The target was a bacterial CdiI immunity protein domain-containing protein: MKAKQDIFDLLSLLKVFDANYVSDEDCLKLNGLNVNQPDDVITAVRSLLLPEFNTYPQGSQQRLIALLRSTIFESSEDFSALFDRIELAFDNEVVDKRAFMSALLVGIESDF

The starting antibody Fv, numbered sequentially along each chain, was: VH: QITLKESGPTLVKPTQTLTLTCTVSGFDMTYAAFHWIRQPPGKALEWLGVIYYNDRKRYNAAFMSRLTITKDNSKNQVVLTMNNMDPVDTATYYCARPPRNIDGLGYWGQGTLVTVSS VL: DIQMTQSPSSLSASVGDRVTITCKASQDIGDYLAWYQQKPGKAPKLLIYDASSRYTGVPDRFSGSGYGTDFTFTISSLQPEDIATYFCQQTVQAPWTFGQGTKLEIK

A model of the two together, with the target as the first chain:
Amino acid sequence: MKAKQDIFDLLSLLKVFDANYVSDEDCLKLNGLNVNQPDDVITAVRSLLLPEFNTYPQGSQQRLIALLRSTIFESSEDFSALFDRIELAFDNEVVDKRAFMSALLVGIESDF
Amino acid sequence: QITLKESGPTLVKPTQTLTLTCTVSGFDMTYAAFHWIRQPPGKALEWLGVIYYNDRKRYNAAFMSRLTITKDNSKNQVVLTMNNMDPVDTATYYCARPPRNIDGLGYWGQGTLVTVSS
Amino acid sequence: DIQMTQSPSSLSASVGDRVTITCKASQDIGDYLAWYQQKPGKAPKLLIYDASSRYTGVPDRFSGSGYGTDFTFTISSLQPEDIATYFCQQTVQAPWTFGQGTKLEIK
Repeated sequence: MKAKQDIFDLLSLLKVFDANYVSDEDCLKLNGLNVNQPDDVITAVRSLLLPEFNTYPQGSQQRLIALLRSTIFESSEDFSALFDRIELAFDNEVVDKRAFMSALLVGIESDF
Repeated sequence: QITLKESGPTLVKPTQTLTLTCTVSGFDMTYAAFHWIRQPPGKALEWLGVIYYNDRKRYNAAFMSRLTITKDNSKNQVVLTMNNMDPVDTATYYCARPPRNIDGLGYWGQGTLVTVSS
Repeated sequence: DIQMTQSPSSLSASVGDRVTITCKASQDIGDYLAWYQQKPGKAPKLLIYDASSRYTGVPDRFSGSGYGTDFTFTISSLQPEDIATYFCQQTVQAPWTFGQGTKLEIK
């Protein structure tokens, strides 16, 4: 991730899952979800991310989707800059960061 | 009412291990992140580390070789252990946590001064 | 590590004055910046988070602004109870580093 704005935009997408930020009630919605199972990531996206994301201006939604897609398809991207900044509130750790981010994108786009 | 309170020794000799306990009341520790911060007299605050609800931890690299943070949810306690204390480690030690949905430390203990001296 | 540099290190002002304190990050931190007030012998109190959002119960005279590397904290009309040390903290990545502080005194 080379652009400074891109890192903060992607971080904003993950913020609803941030263990420092997420409410106790929202942590309960993540209980039992396996962050390494795409269907569980999609469940988490629909539960926590989509309600907030759908309030963004449509241009911002389109820009964030495009950024997420282009970052996933950049083969040199390992997501370390992003995941070093955030601890996710799931019970387990992300093993494959690209697979997690891809499931995130599927979850966001499944509402379109 | 949410409270945090640090307890432990106020005087430690050089080379000894410091153990401080933060006792938490007013909310469920299972879903909380807890930070340890210290402040040497007259100096800036130094972030030491954090423990998350899932027992994952991050430590400041400057201290990580001698620092351990643990918690006991059944006792509502977060414990700081720091090995090989030195007079430069004399500071007020705080536990703190962010409030819900806020990127900032809104809840702080009163702090406990730890003096490292012969 | 991200270094946070505050200026000035100390400041004297009169009641009713507008007070401005700045904080500079060694790298871009977006709006991930908090401001704290600390009175002698007391724990810090959170005033501002996300660069410009006032924490619950914080009077309207306290405000923050900035994005990226340059941040400003303002007291619009200084009150006697505002005597304290003020400091910033970046909240974007560990270690979540603090500025050295600005000691505010009344003339």

All structures and effects described here came from computed models and their comparison, not from measurement.

The first mutant carried VH Arg56Val. The arginine had formed salt bridges with target Glu87 and Glu93 and hydrogen-bonded to the Leu88 backbone. The substitution was predicted to impair binding. No reliable complex emerged, plausibly because short, uncharged valine could replace none of these polar interactions.

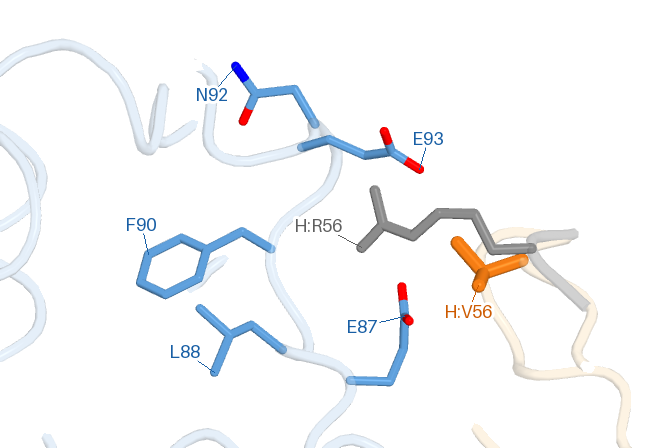
VH Arg56Val is overlaid on the earlier pose near target Glu87, Leu88 and Glu93, with the old side chain gray, the new one orange and target residues blue. Each close-up shows one of several predicted models, with close polar atoms joined by dashes; some don't hold up in repeat predictions, and the text doesn't count them.

VL Trp96Phe altered a residue that only grazed target Asn20. It was computed to be unfavorable, and the binding mode became uncertain. So slight a contact did not explain the loss.

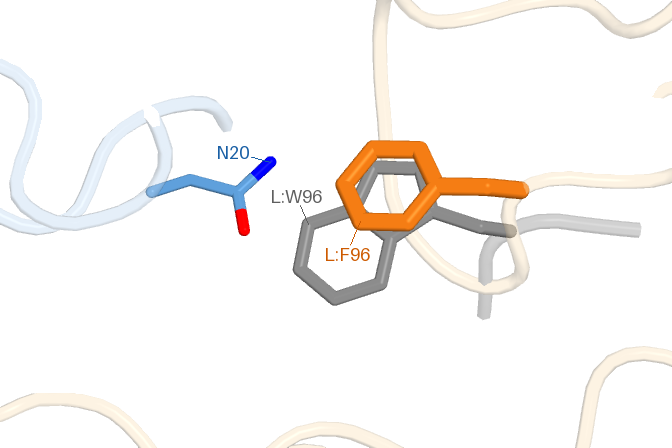
VL Trp96Phe is shown beside target Asn20.

In VH Tyr52His, histidine replaced a ring resting against target Ala19 and Glu87. This was predicted to be strongly deleterious. The mutant could not be placed with confidence, but the smaller, more polar ring may have suited that surface poorly.

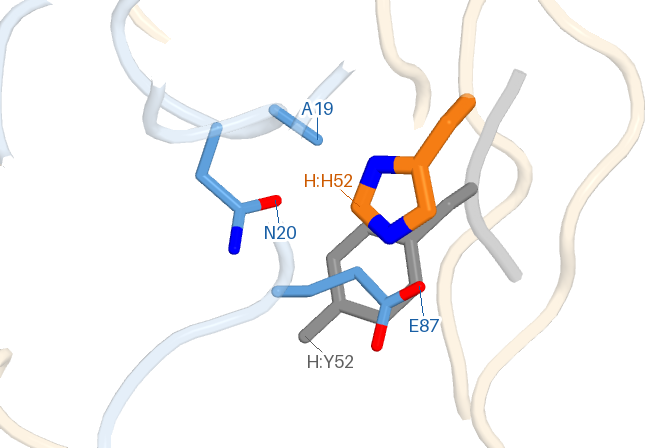
VH Tyr52His is shown with target Ala19, Asn20 and Glu87.

VH Tyr52Gly removed the same side chain altogether. Predicted binding suffered, though less than with histidine, and again no dependable structure resulted. Lost bulk alone therefore seemed insufficient to explain both results.

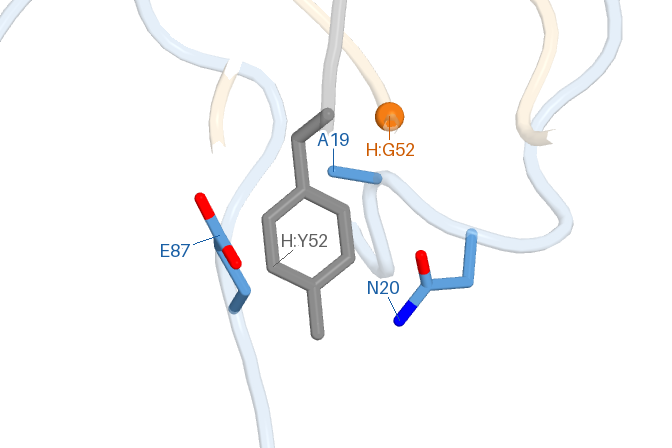
VH Tyr52Gly appears with target Ala19, Asn20 and Glu87.

VH Tyr31Ile exchanged a tyrosine lying across target Asp24, Cys27 and Leu28 for a branched aliphatic residue. The computed effect was unfavorable. The resulting geometry was unresolved, but isoleucine probably could not cover this helical patch as the broad ring had.

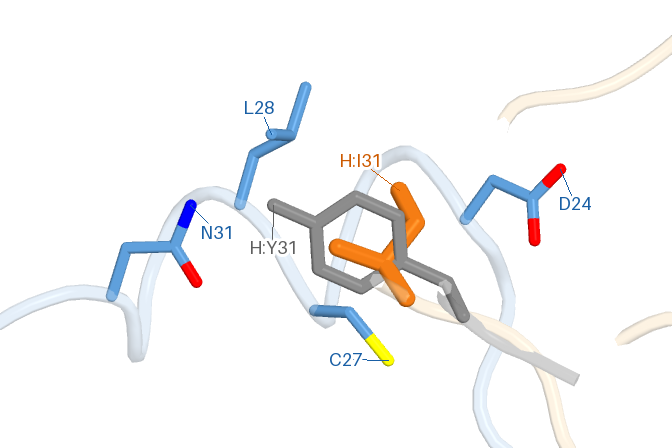
VH Tyr31Ile is shown against target Asp24, Cys27 and Leu28.

VL Ile29Leu shifted the branch point of a side chain in marginal contact with target Phe8. The substitution was predicted to be deleterious and gave no trustworthy complex. The contacts offered little explanation, although isoleucine may have supported the shape of its loop.

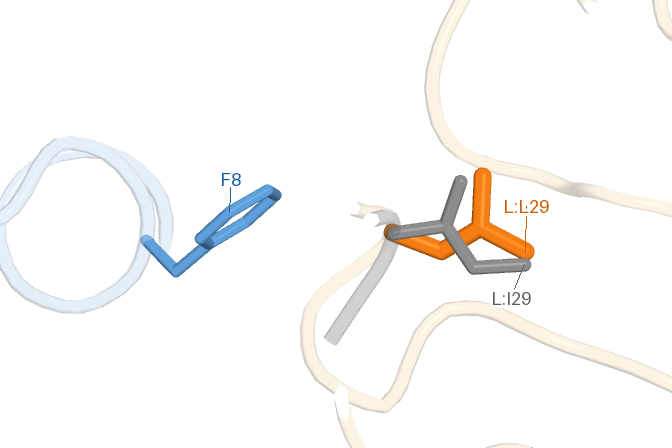
VL Ile29Leu appears beside target Phe8.

VL Tyr32Ala truncated a ring that lay against target Phe8 and Leu11. It was predicted to impair binding severely. No convincing arrangement remained, suggesting that covering this hydrophobic patch helped anchor the antibody.

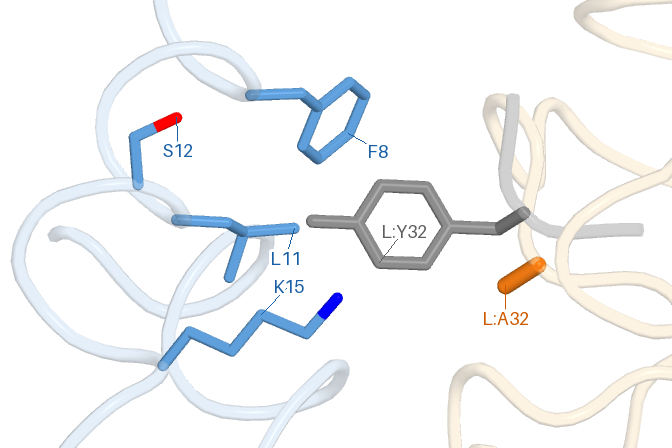
VL Tyr32Ala is shown with target Phe8, Leu11, Ser12 and Lys15.

VH Arg56Glu reversed the charge of the residue paired with target Glu87 and Glu93. This was computed to be highly unfavorable, more so than valine. Although the complex could not be modelled reliably, the ordering was consistent with repulsion adding to the cost of lost salt bridges.

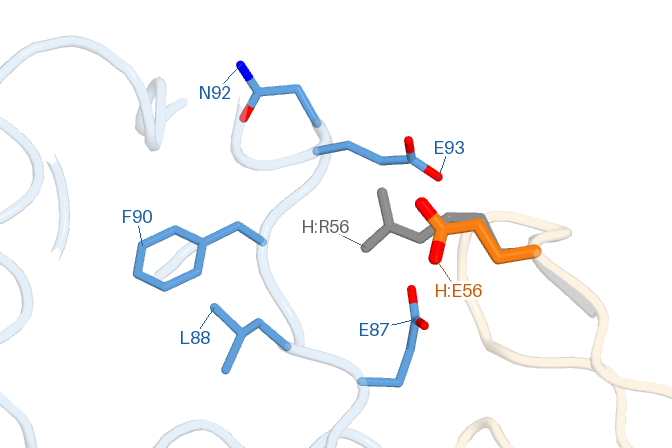
VH Arg56Glu is overlaid on the earlier pose near target Glu87 and Glu93.

VH Arg100Phe replaced an arginine that contacted target Ser23 and formed a salt bridge with Asp24. The substitution was predicted to be neutral and was not retained. Phenylalanine lay along target Val22, Ser23 and Asp24, while VH Ala33 gained contact with target Asn20 and VH Asn101 lost its packing against target Tyr21. These gains and losses may have cancelled.

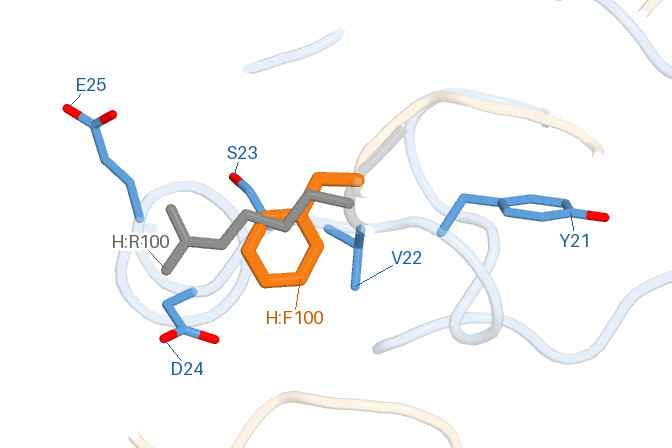
VH Arg100Phe is shown along target Val22, Ser23 and Asp24.

VH Arg58Ser shortened a side chain hydrogen-bonded to the target backbone at Asp84 and Ile86. Binding was predicted to weaken. The mutant's placement was uncertain, but serine was presumably too short to reach those carbonyls.

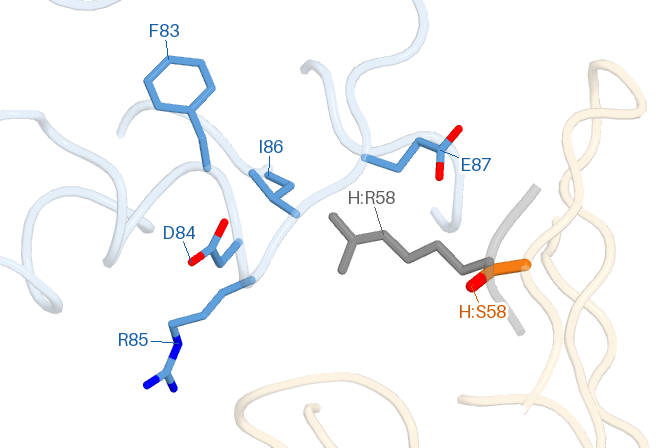
VH Arg58Ser appears with target Asp84, Arg85 and Ile86.

VH Arg100Glu put an acid in place of the arginine beside target Ser23 and Asp24. It was predicted to improve binding, and this mutant replaced the starting antibody as the working design. Glutamate still touched target Ser23, and VH Arg56 gained a hydrogen bond to the backbone of target Phe90. Local charge did not explain the result, since glutamate sat near the similarly charged target Asp24. A small adjustment elsewhere in the interface may have contributed.

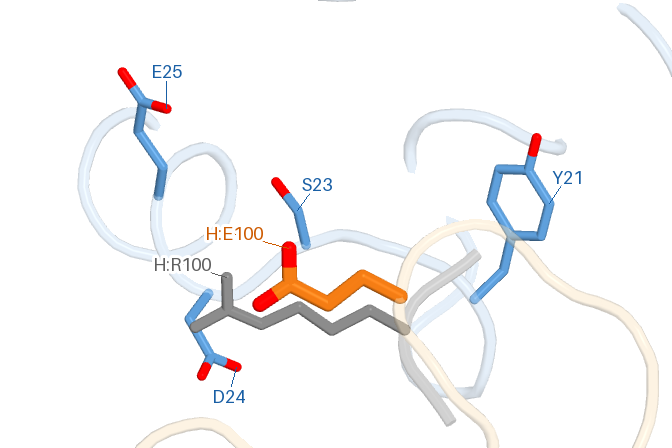
VH Arg100Glu is shown near target Ser23, Asp24 and Glu25.

On this background, VH Arg97Thr changed a residue that only brushed target Asp24. The predicted effect was strongly deleterious, with no well-defined complex. Direct contact hardly accounted for this, though the arginine may have supported its loop or offset nearby negative charge.

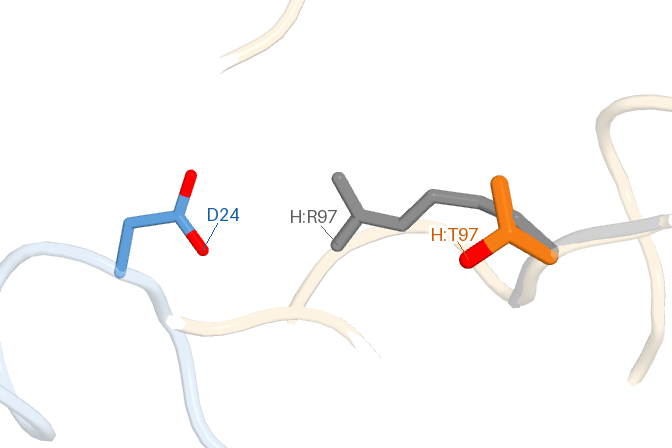
VH Arg97Thr is overlaid on the earlier pose beside target Asp24.

VH Tyr52Leu replaced the ring that now contacted target Ala19, Asn20 and Glu87. Leucine was computed to be unfavorable and left the binding mode in doubt. Together with histidine and glycine, it suggested a need for tyrosine's particular shape and chemistry.

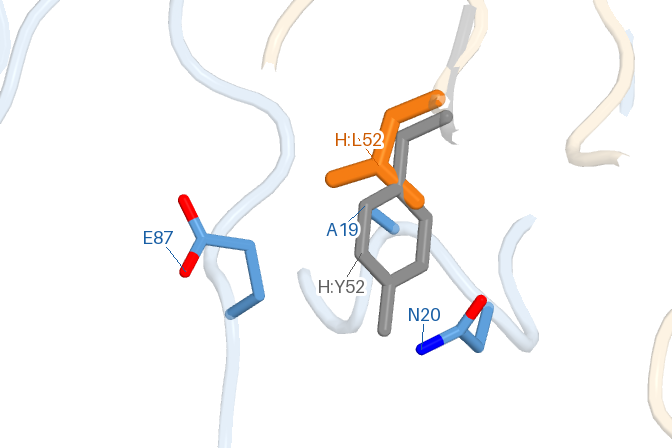
VH Tyr52Leu is shown with target Ala19, Asn20 and Glu87.

VH Asp103Tyr removed an aspartate that formed a salt bridge with target Lys15 but also lay near Asp18. The substitution was predicted to be highly beneficial and entered the working design. Tyrosine packed against target Lys15, Asp18 and Tyr21 and hydrogen-bonded to Asp18, while VL Trp96 took over from VH Pro98 in packing against target Asn20. Broader contact and relief of repulsion probably outweighed the lost ion pair.

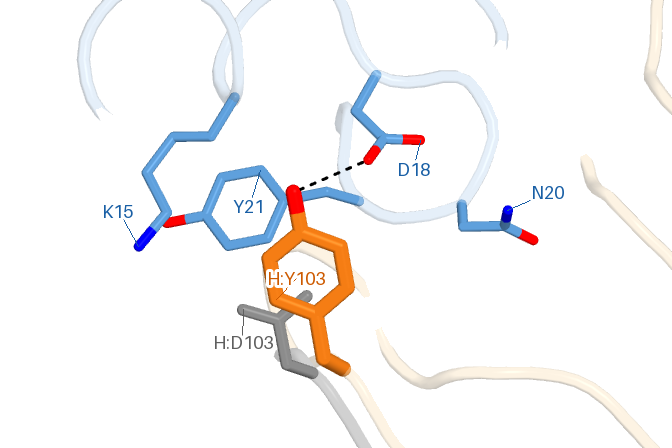
VH Asp103Tyr appears among target Lys15, Asp18 and Tyr21.

VL Gln93Lys introduced a positive charge where glutamine had rested against target Arg85. Predicted binding was essentially unchanged, so glutamine stayed. Lysine made only glancing contact with target Asp84, and VH Glu100 lost its packing and hydrogen bond with target Asp24. The lost interactions apparently contributed little.

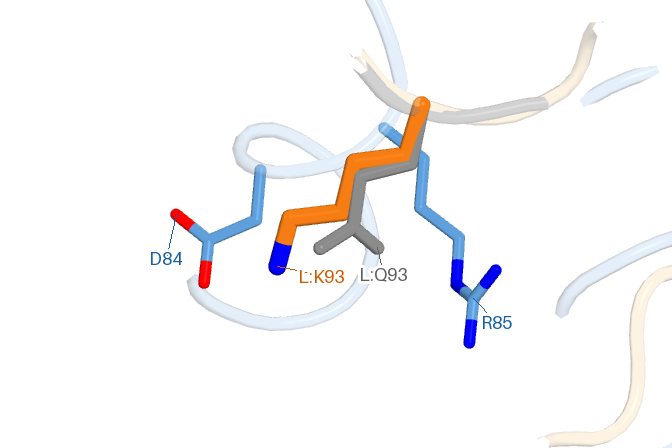
VL Gln93Lys is shown beside target Asp84 and Arg85.

VL Gly30Val added a side chain where glycine had scarcely reached target Phe8. This was predicted to impair binding. Valine packed against Phe8, but VL Tyr32 gave up that contact for target Leu11. VL Asp28 traded contact with target Lys4 for a hydrogen bond to Arg85, and VH Arg56 lost packing against target Glu93. The added bulk seemed to disturb a better arrangement.

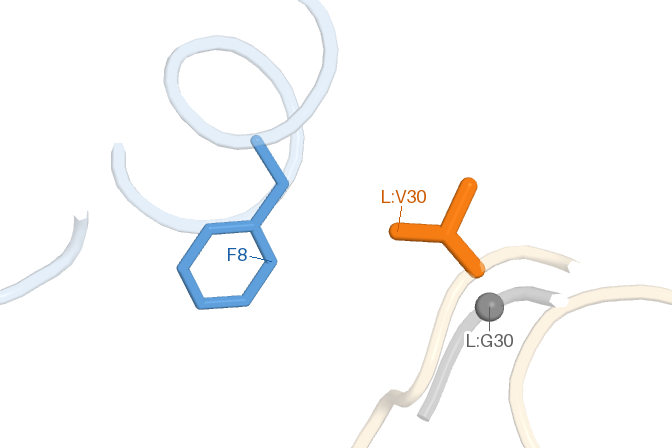
VL Gly30Val appears next to target Phe8.

VH Tyr103Pro replaced the tyrosine spanning target Lys15, Asp18 and Tyr21. The computed effect was very unfavorable. Proline kept only the Tyr21 contact, and hydrogen bonds from VH Tyr52 to target Asn20 and from VH Asn101 to target Tyr21 were lost. New contacts, including a salt bridge between VL Asp50 and target Lys15, apparently could not compensate. Proline may also have distorted the loop.

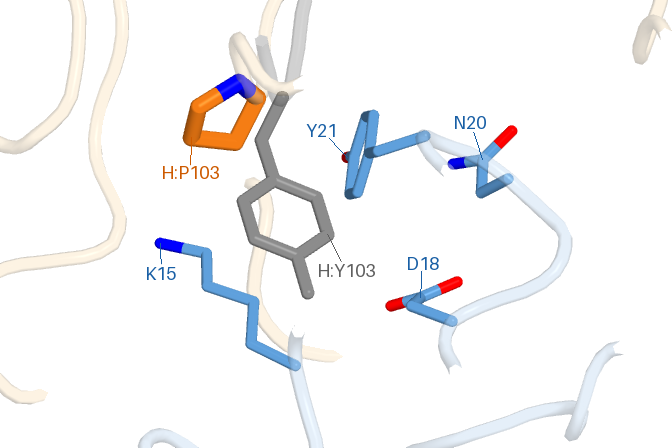
VH Tyr103Pro is shown with target Lys15, Asp18 and Tyr21.

VH Tyr53His altered a ring that packed against target Cys27 and Ala89 and hydrogen-bonded to Asp91 and the Ala89 backbone. It was predicted to be beneficial and was adopted into the working design. Histidine preserved these contacts except the bond to Asp91. VH Arg56 gained a hydrogen bond to the backbone of target Asp91, while VH Glu100 lost one to that of target Asp24. The smaller ring may have let the target loop settle more favorably.

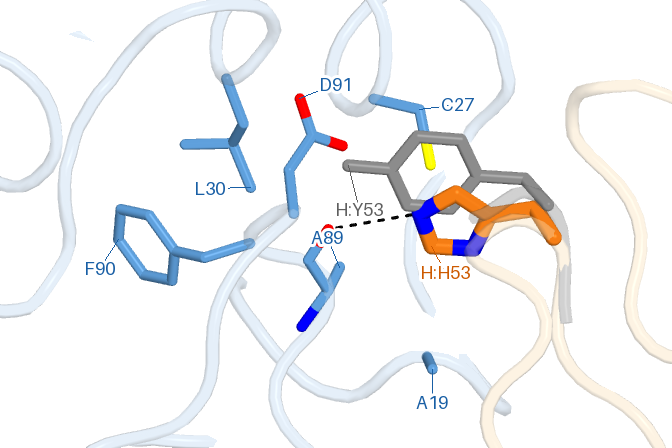
VH Tyr53His appears with target Cys27, Ala89 and Asp91.

The best design combined VH Tyr53His, Arg100Glu and Asp103Tyr with an unchanged VL. Its interface was modelled with confidence, and it was predicted to bind far better than the starting antibody.

Its sequence was: VH: QITLKESGPTLVKPTQTLTLTCTVSGFDMTYAAFHWIRQPPGKALEWLGVIYHNDRKRYNAAFMSRLTITKDNSKNQVVLTMNNMDPVDTATYYCARPPENIYGLGYWGQGTLVTVSS VL: DIQMTQSPSSLSASVGDRVTITCKASQDIGDYLAWYQQKPGKAPKLLIYDASSRYTGVPDRFSGSGYGTDFTFTISSLQPEDIATYFCQQTVQAPWTFGQGTKLEIK

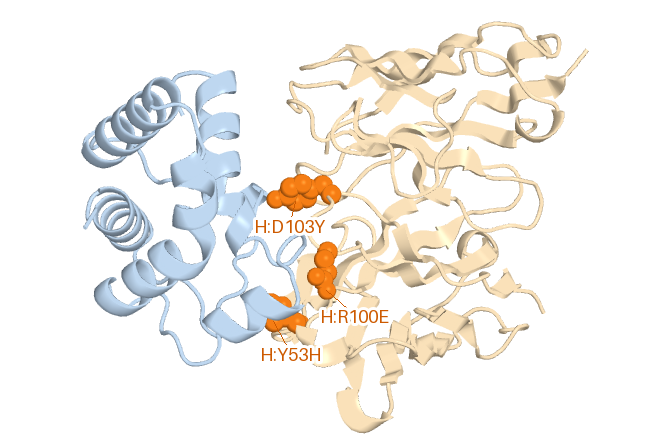
The final complex is shown with the target pale blue, the antibody pale orange and the substituted side chains as orange spheres.

Overall, the predictions favored tyrosines at the main packing sites: VH 31 on target Asp24, Cys27 and Leu28; VH 52 on target Ala19, Asn20 and Glu87; VH 103 on target Lys15, Asp18 and Tyr21; and VL 32 on target Phe8 and Leu11. The acidic target stretch from Asp84 to Glu93 was best served by long, positive hydrogen-bond donors, the arginines at VH 56 and 58, with a compact histidine at VH 53. Charge pairing was not a universal guide, since glutamate was preferred at VH 100 despite neighboring target Asp24.

The predictions argued against shrinking the anchoring tyrosines or arginines, placing an acid at VH 56, introducing proline at VH 103 or adding bulk at VL 30. They also favored keeping VH Arg97, VL Ile29 and VL Trp96, whose replacement was costly even when their contacts with the target looked slight.